# Nanobody mutations at the surface of a BON domain-containing protein

The target is a BON domain-containing protein from the Terrabacteria group, possibly a single domain of it. The site spans its β-strands and adjoining loop residues, including the C-terminal tail.

Target sequence: MSTYAIRVAGHLDDHWSGRLGGLAITRRADGTTVLTGCLVDQAQLYGVLSGLRDIGATLISLEVGDEVPAD

Starting nanobody (VHH): QVQLVESGGGSVQAGGSLRLSCAASGSVDGIVYMGWYRQAPGKQRELVAAITSGGRTGYADFVKGRFTISRDNAKNTVYLQMNSLKPEDTAVYYCKARVLGEDPYSLLSYYWGQGTQVTVSS

Modelled complex:
Amino acid sequence: MSTYAIRVAGHLDDHWSGRLGGLAITRRADGTTVLTGCLVDQAQLYGVLSGLRDIGATLISLEVGDEVPAD
Amino acid sequence: QVQLVESGGGSVQAGGSLRLSCAASGSVDGIVYMGWYRQAPGKQRELVAAITSGGRTGYADFVKGRFTISRDNAKNTVYLQMNSLKPEDTAVYYCKARVLGEDPYSLLSYYWGQGTQVTVSS
């Protein structure tokens, strides 16, 4: 699985975390939100991106970090 | 800013057990995963095990079934239970944290502990 940081415009409520792959939601002072966590595969990643689209979030950036083993 | 302090290393005979601890402090809310890596003399540092903030775990093939990673959320501490130790497990074990940082151009940062020596004698 790979680590991700996904930055969107505006602030998202924490309750979206379950619908967005269980990613942690951090609201920034600049008015953006960063979703961080690990996703197991590309299908989960595209599911998160589709969820962000469905709630009207504007994607600013997507960062892929380390790959770690999954059990 | 995250600080990682490892403990629990030492010497043990083959077949023995050790438990490593890594206490995280500072801006710990942004931790994405914590993991254990090891480096034997003359070798590259290699992943041993990782645990995400959501509790999902993963292991390198060479330690699967012998080592268990766990987390105590109240203490912000990650453990590596190492059983059935072999001489080839001899290495310095490092704790790593992958963390949401403050840099707008590179959102993810990482931090390493100082390392703790594990020595397994035959």

All complexes are computed models, and all outcomes are predictions drawn from them rather than measurements. Numbering is sequential along each chain, not by an antibody scheme. Each step mutates the binder and is compared with the baseline, the best design so far.

## CDR1, CDR2 and the target's termini

Should R56Q, T57V and Y59R be made, predicted recognition of the target continues about unaltered. Binder Gln56 still rests against target Met1 but loses Val40, while binder Arg59 gains a salt bridge and a backbone hydrogen bond with target Asp71. Position 57 keeps its main-chain bond to Asp71, which needs no particular side chain. Gain and loss may cancel, and the starting design remains the baseline.

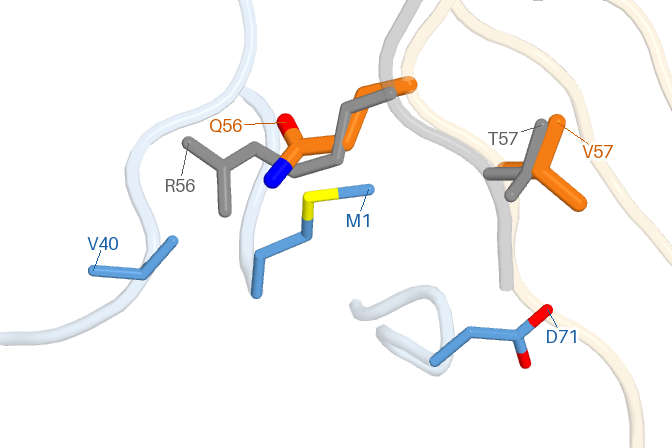
T57V and R56Q near target Met1, Val40 and Asp71, with old side chains gray, new ones orange and target residues blue. Each close-up shows one of several predicted models, with close polar atoms joined by dashes; a bond that most other predictions lack is treated as absent in the text.

With Y33L, G58P and L107Y, modelled binding is essentially unaffected, and none is kept. Binder Leu33 gives up the tyrosine's hydrogen bond to target Asp66 and its contact with Val68. Binder Pro58 meets target Met1, Val68 and Pro69, but its neighbour's backbone bond to Asp71 disappears. Binder Tyr107 trades target Ala5 for Val34 and a hydrogen bond to Arg7, possibly offsetting these losses.

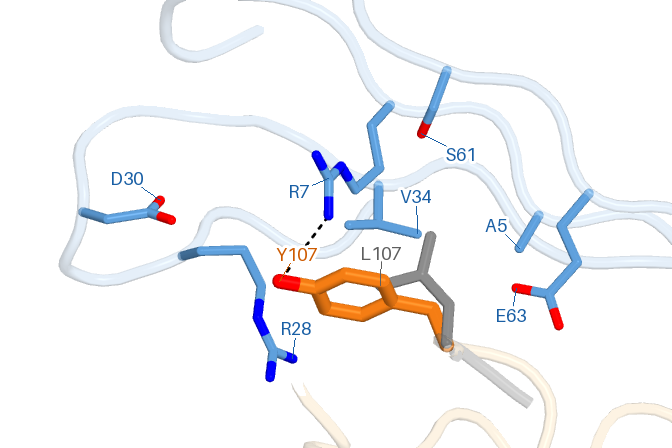
L107Y among target Ala5, Arg7, Val34 and Glu63.

What V32I, T57I and E102D do is boost predicted binding, and all three enter the baseline. Binder Ile32, one carbon larger than valine, keeps target Thr3 and Gly37 and also reaches Thr36. Binder Ile57 preserves the main-chain bond to target Asp71, and binder Asp102 forms a backbone hydrogen bond with target Arg28. Fuller packing may help, though no mutation can be credited alone.

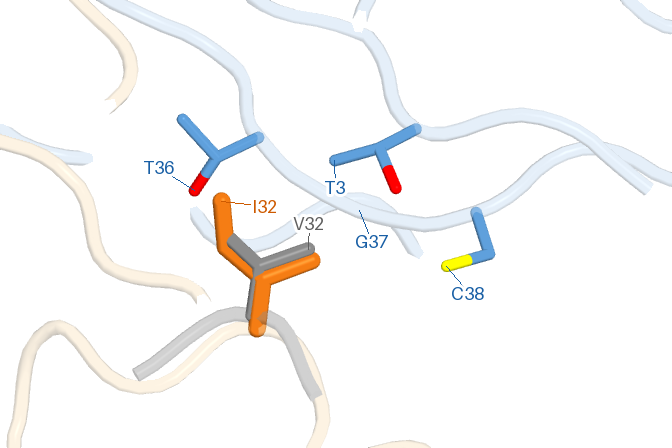
V32I beside target Thr3, Thr36 and Gly37.

## CDR3 and the acidic strand

Applied to this baseline, Y59S, L107R and L108D strongly disfavor predicted binding and are dropped. Binder Tyr59 only grazes the target's tail, but the two leucines cover target Thr3, Ala5, Arg7, Val34 and Glu63. The variant cannot be placed reliably on the target. A plausible cause is the cost of burying charges where nonpolar side chains sit.

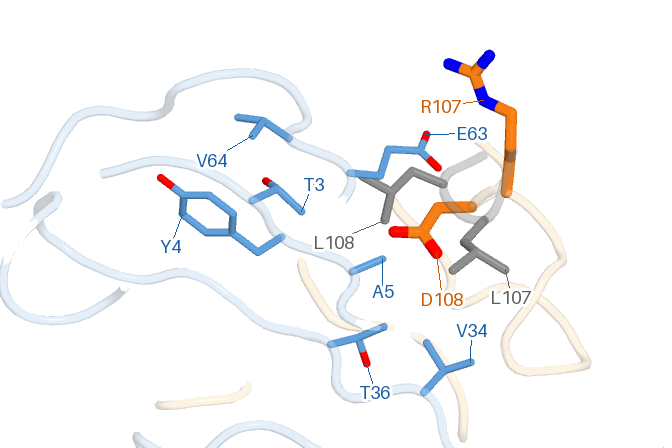
L108D and L107R laid onto the earlier design's pose, near target Ala5, Val34 and Glu63.

R98F with S106H: a worse predicted binder, so the baseline holds. Binder Phe98 lies against target Thr3 and Gly65 but forfeits the arginine's salt bridge to Asp66. Binder His106 lacks the serine's hydrogen bond to target Glu63, and CDR2 loses contacts with target Met1, Val68 and Asp71. The new packing apparently does not cover these losses.

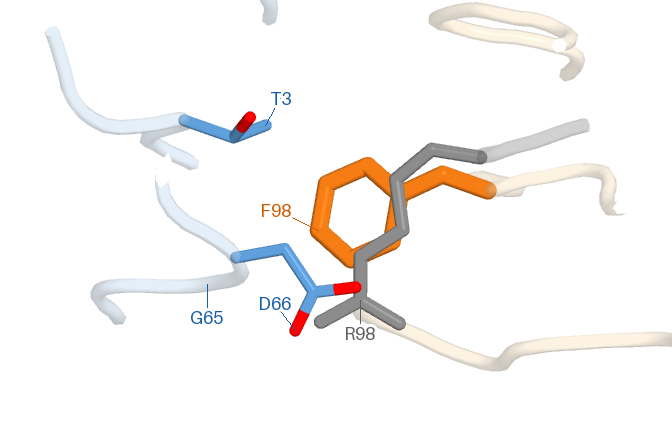
R98F beside target Thr3, Gly65 and Asp66.

Once R98F and Y110D are introduced, the nanobody is predicted to bind more tightly, and both are carried forward. Binder Phe98 now lies against target Asp66 as well as Thr3 and Gly65, and CDR2 keeps its hold on the tail. The salt bridge from position 98 therefore seems dispensable. Binder Asp110 puts a negative charge near target Asp66, normally unfavorable, so its contacts do not explain the gain.

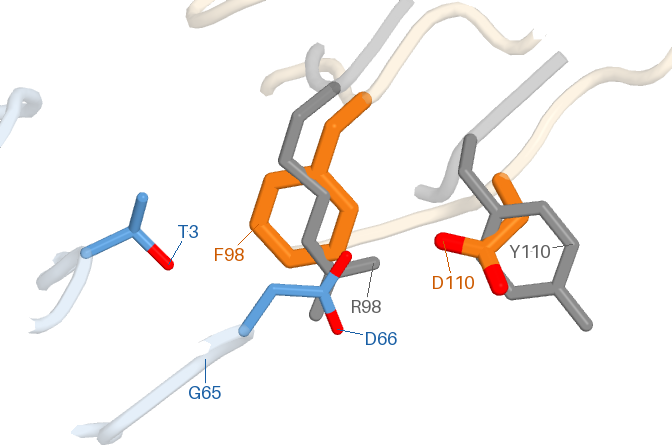
R98F and Y110D with target Thr3, Gly65 and Asp66.

Should Y59K, L107E and D110W be made, recognition is expected to deteriorate sharply. No dependable pose emerges, and the baseline stands. Although D110W removes the like charge near target Asp66, L107E puts a carboxylate where leucine covers target Ala5 and Val34, close to acidic Glu63. That mismatch may dominate.

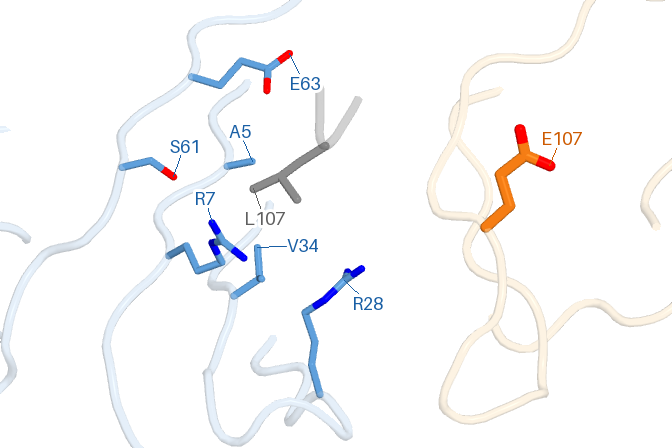
L107E near target Ala5, Arg7, Val34 and Glu63.

In the case of S106H and S109A, predicted binding improves, and both join the baseline. Binder Ser106 by now only brushes target Glu63, as does histidine, so this time no hydrogen bond is sacrificed. Position 109 has no lasting target contact before or after. The contacts leave the improvement unexplained.

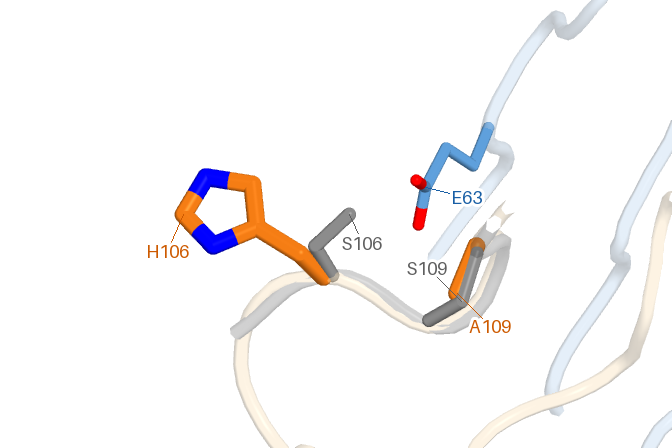
S106H and S109A with target Glu63.

The effect of Y59W and F98N is to reduce modelled binding, and neither is retained. Binder Trp59 leans on target Asp71 in place of a backbone hydrogen bond. Small, polar Asn98 hardly reaches target Thr3, whereas phenylalanine spans Thr3, Gly65 and Asp66. Losing that ring surface probably contributes, as may renewed proximity between binder Asp110 and target Asp66.

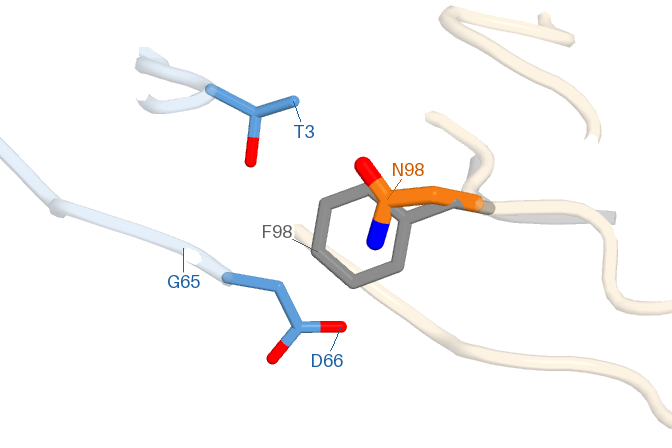
F98N beside target Thr3, Gly65 and Asp66.

## The rim of the interface

Applied to the baseline, G30S, G54D and Y105D favor predicted binding and are all kept. Binder positions 30 and 54 make no sustained target contact in either form, and binder Asp105 merely skims target Glu63. Elsewhere, binder Arg56 settles against target Cys38 and hydrogen-bonds to its backbone. The benefit may be indirect, perhaps through loop shape, since replacing glycine restricts a backbone.

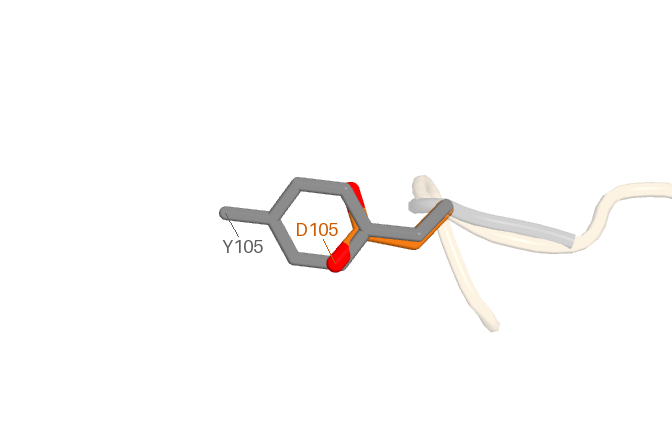
Y105D, with no target residue close enough to be drawn.

## CDR3 across the strand surface

L100Y with L108F: a far worse predicted binder, and the pair is discarded. Binder Tyr100 exchanges target Thr26 for Ala5, while binder Phe108 spreads onto target Tyr4, Val64 and Gly65. Meanwhile binder Leu107 loses target Ala5 and Arg7, and binder Gly101 loses its backbone bond to target Arg28. The larger rings seem to displace their neighbours, which a new salt bridge from binder Asp102 to Arg28 does not make up for.

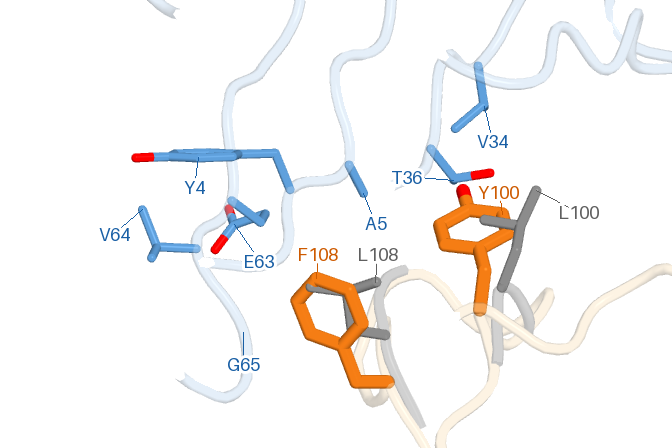
L108F and L100Y among target Tyr4, Ala5, Val34, Thr36 and Val64.

Once G58N, F98S and L107I are introduced, the nanobody is expected to bind far more loosely, leaving the baseline unchanged. The variant has no reliable placement. Serine removes the ring lying over target Gly65, asparagine adds bulk beside the target's tail, and isoleucine reshapes the side chain facing target Ala5 and Val34. Any of these could be responsible.

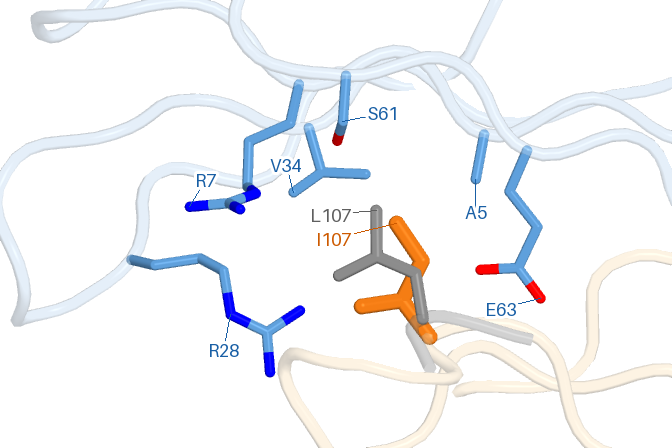
L107I near target Ala5, Arg7, Val34 and Glu63.

Should Y33W, L107S and L108D be made, predicted recognition deteriorates greatly, and the set is rejected. Without a trustworthy pose, only the old contacts offer guidance. Tryptophan lacks the hydroxyl that binder Tyr33 can offer target Asp66, and both leucines over target Ala5 become short, polar residues, which probably strips CDR3 of a hydrophobic anchor.

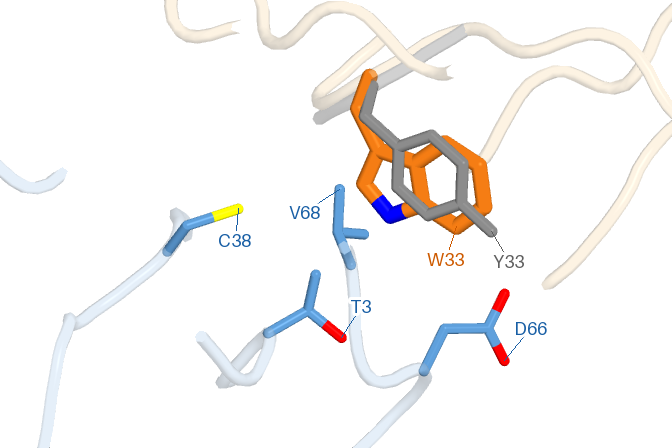
Y33W laid onto the earlier design's pose, near target Thr3, Cys38, Asp66 and Val68.

With F98W and L107I, modelled binding suffers severely, so neither is kept. Binder Trp98 reaches target Tyr4 and Val64 but leaves Asp66. Binder Ile107 retains only target Arg7, losing Ala5, Val34 and the backbone bond to Glu63, and CDR1 also sheds contacts. Both mutations preserve hydrophobic character, which suggests that shape matters: tryptophan is bulkier, and isoleucine branches closer to the backbone.

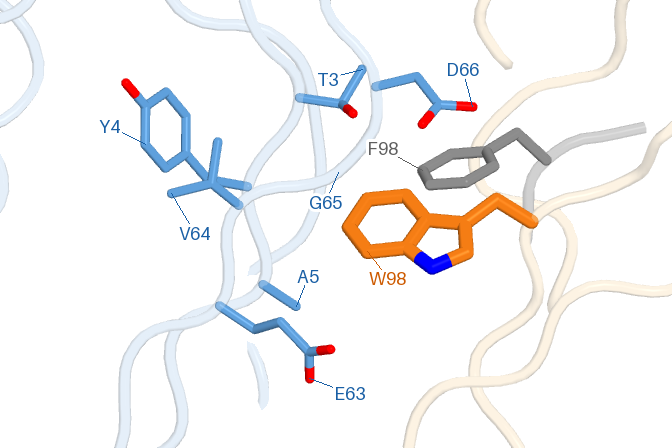
F98W among target Thr3, Tyr4, Val64, Gly65 and Asp66.

What D102T and H106Y do is leave predicted binding about as it was, and the baseline stays. Binder Thr102 makes a backbone hydrogen bond with target Arg28, which aspartate only grazes in this baseline. Binder Tyr106 is as marginal to target Glu63 as histidine. Both positions appear tolerant, consistent with their light contact.

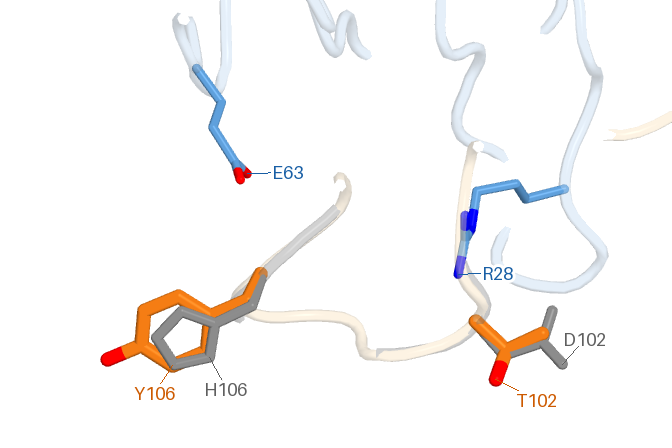
D102T and H106Y near target Arg28 and Glu63.

Applied together, D102G and L108D heavily disfavor predicted binding, give no credible pose and are dropped. Binder Leu108 rests on target Ala5 and Glu63, where aspartate would offer less nonpolar surface and face a like charge. Since position 102 accepts threonine, L108D is the likelier cause, although glycine could also loosen the loop.

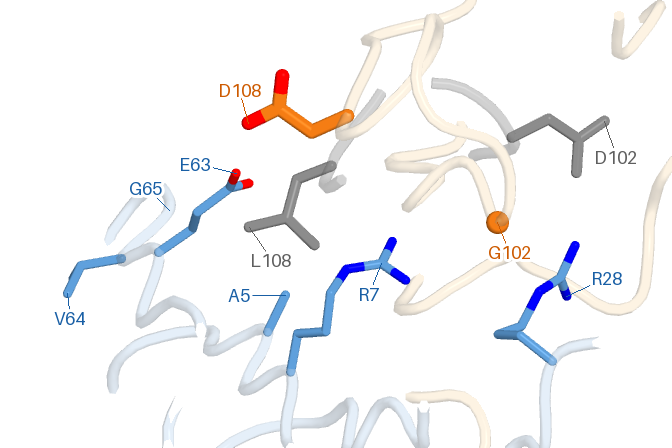
L108D and D102G near target Ala5, Arg28 and Glu63.

## Contacts around target Cys38 and Asp66

R56W, K96N and L107D: a much worse binder by prediction, and none is carried forward. The mutations remove the arginine bonded to the backbone of target Cys38, the lysine paired with target Asp66 and the leucine covering target Ala5 and Val34. The model finds no convincing placement, and the individual costs cannot be separated.

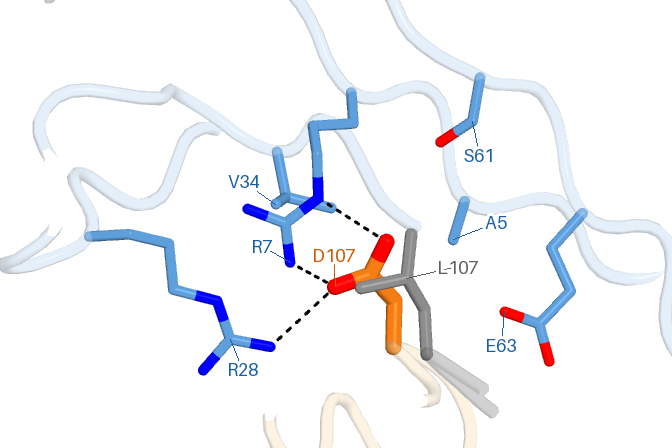
L107D near target Ala5, Arg7, Val34 and Glu63.

Once Y33E and T52S are in place, computed binding is far looser, and the baseline is retained. Binder Glu33 hydrogen-bonds to target Thr3 and touches Cys38, but abandons the tyrosine's contacts with Asp66 and Val68. Binder Ser52 still meets target Cys38, whereas binder Arg56 lets go of it. Replacing an aromatic hydrogen-bond donor with an acid near target Asp66 is the more probable cause.

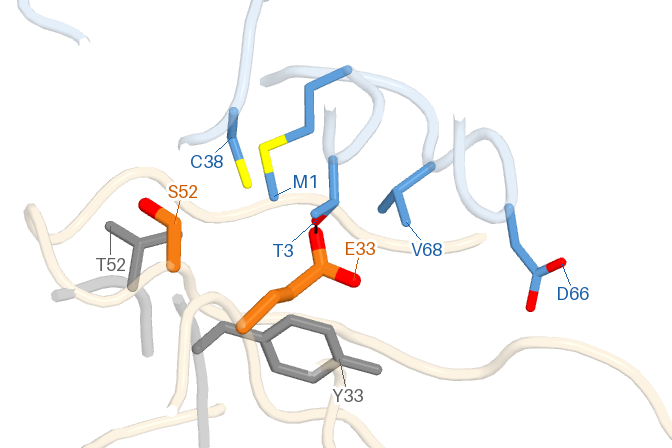
Y33E and T52S among target Thr3, Cys38, Asp66 and Val68.

Should I32V and Y59W be made, predicted recognition deteriorates, so neither is adopted. Returning binder position 32 to valine gives up target Thr36, while binder Trp59, like tyrosine, scarcely reaches target Pro69 and Asp71. This fits a benefit from isoleucine's extra reach, but both variants containing Y59W fare worse, so the tryptophan may share the blame.

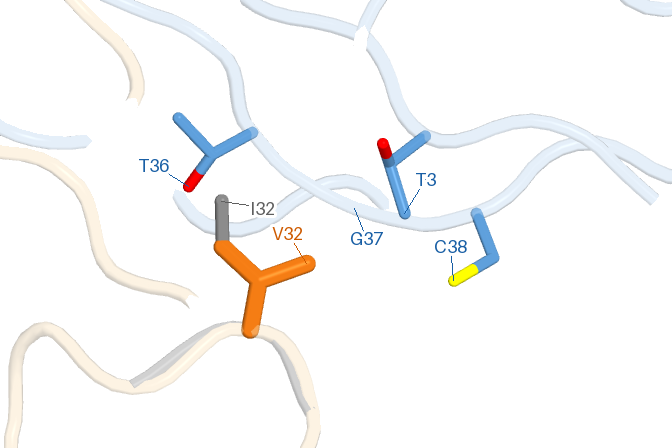
I32V beside target Thr3, Thr36 and Gly37.

## The whole interface

The best design carries G30S, V32I, G54D, T57I, R98F, E102D, Y105D, S106H, S109A and Y110D. It is predicted to bind far better than the starting nanobody, and its interface is modelled with confidence.

Final sequence: QVQLVESGGGSVQAGGSLRLSCAASGSVDSIIYMGWYRQAPGKQRELVAAITSDGRIGYADFVKGRFTISRDNAKNTVYLQMNSLKPEDTAVYYCKAFVLGDDPDHLLADYWGQGTQVTVSS

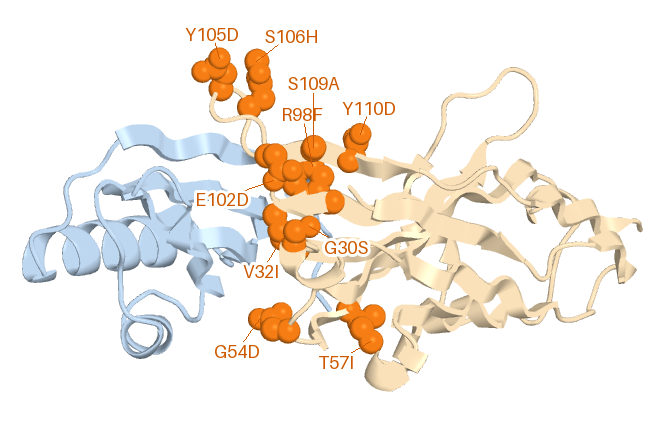
The final complex, with the target pale blue, the binder pale orange and side chains that differ from the start as orange spheres.

The predictions favor closely fitted nonpolar side chains across the target's strands, although mutations made in groups leave each position's role an inference. The clearest preference is for binder Leu107 and Leu108 over target Ala5, alongside binder Leu100 on target Thr26, Val34 and Thr36. Phenylalanine is favored at binder position 98, against target Thr3, Gly65 and Asp66, and isoleucine at 32, reaching target Thr36.

Around this packing, the favored design keeps binder Tyr33 and Lys96 as polar partners for target Asp66, and binder Arg56 against target Cys38. Backbone hydrogen bonds link binder positions 57, 101 and 107 to target Asp71, Arg28 and Glu63, respectively. Binder positions 102 and 106 allow more variety.

The predictions argue against charge at binder position 107, and against serine or even isoleucine there, though tyrosine is tolerated in one combination. They also disfavor acids at 33 or 108, small polar residues or tryptophan at 98, and aromatic rings at 100 and 108 together.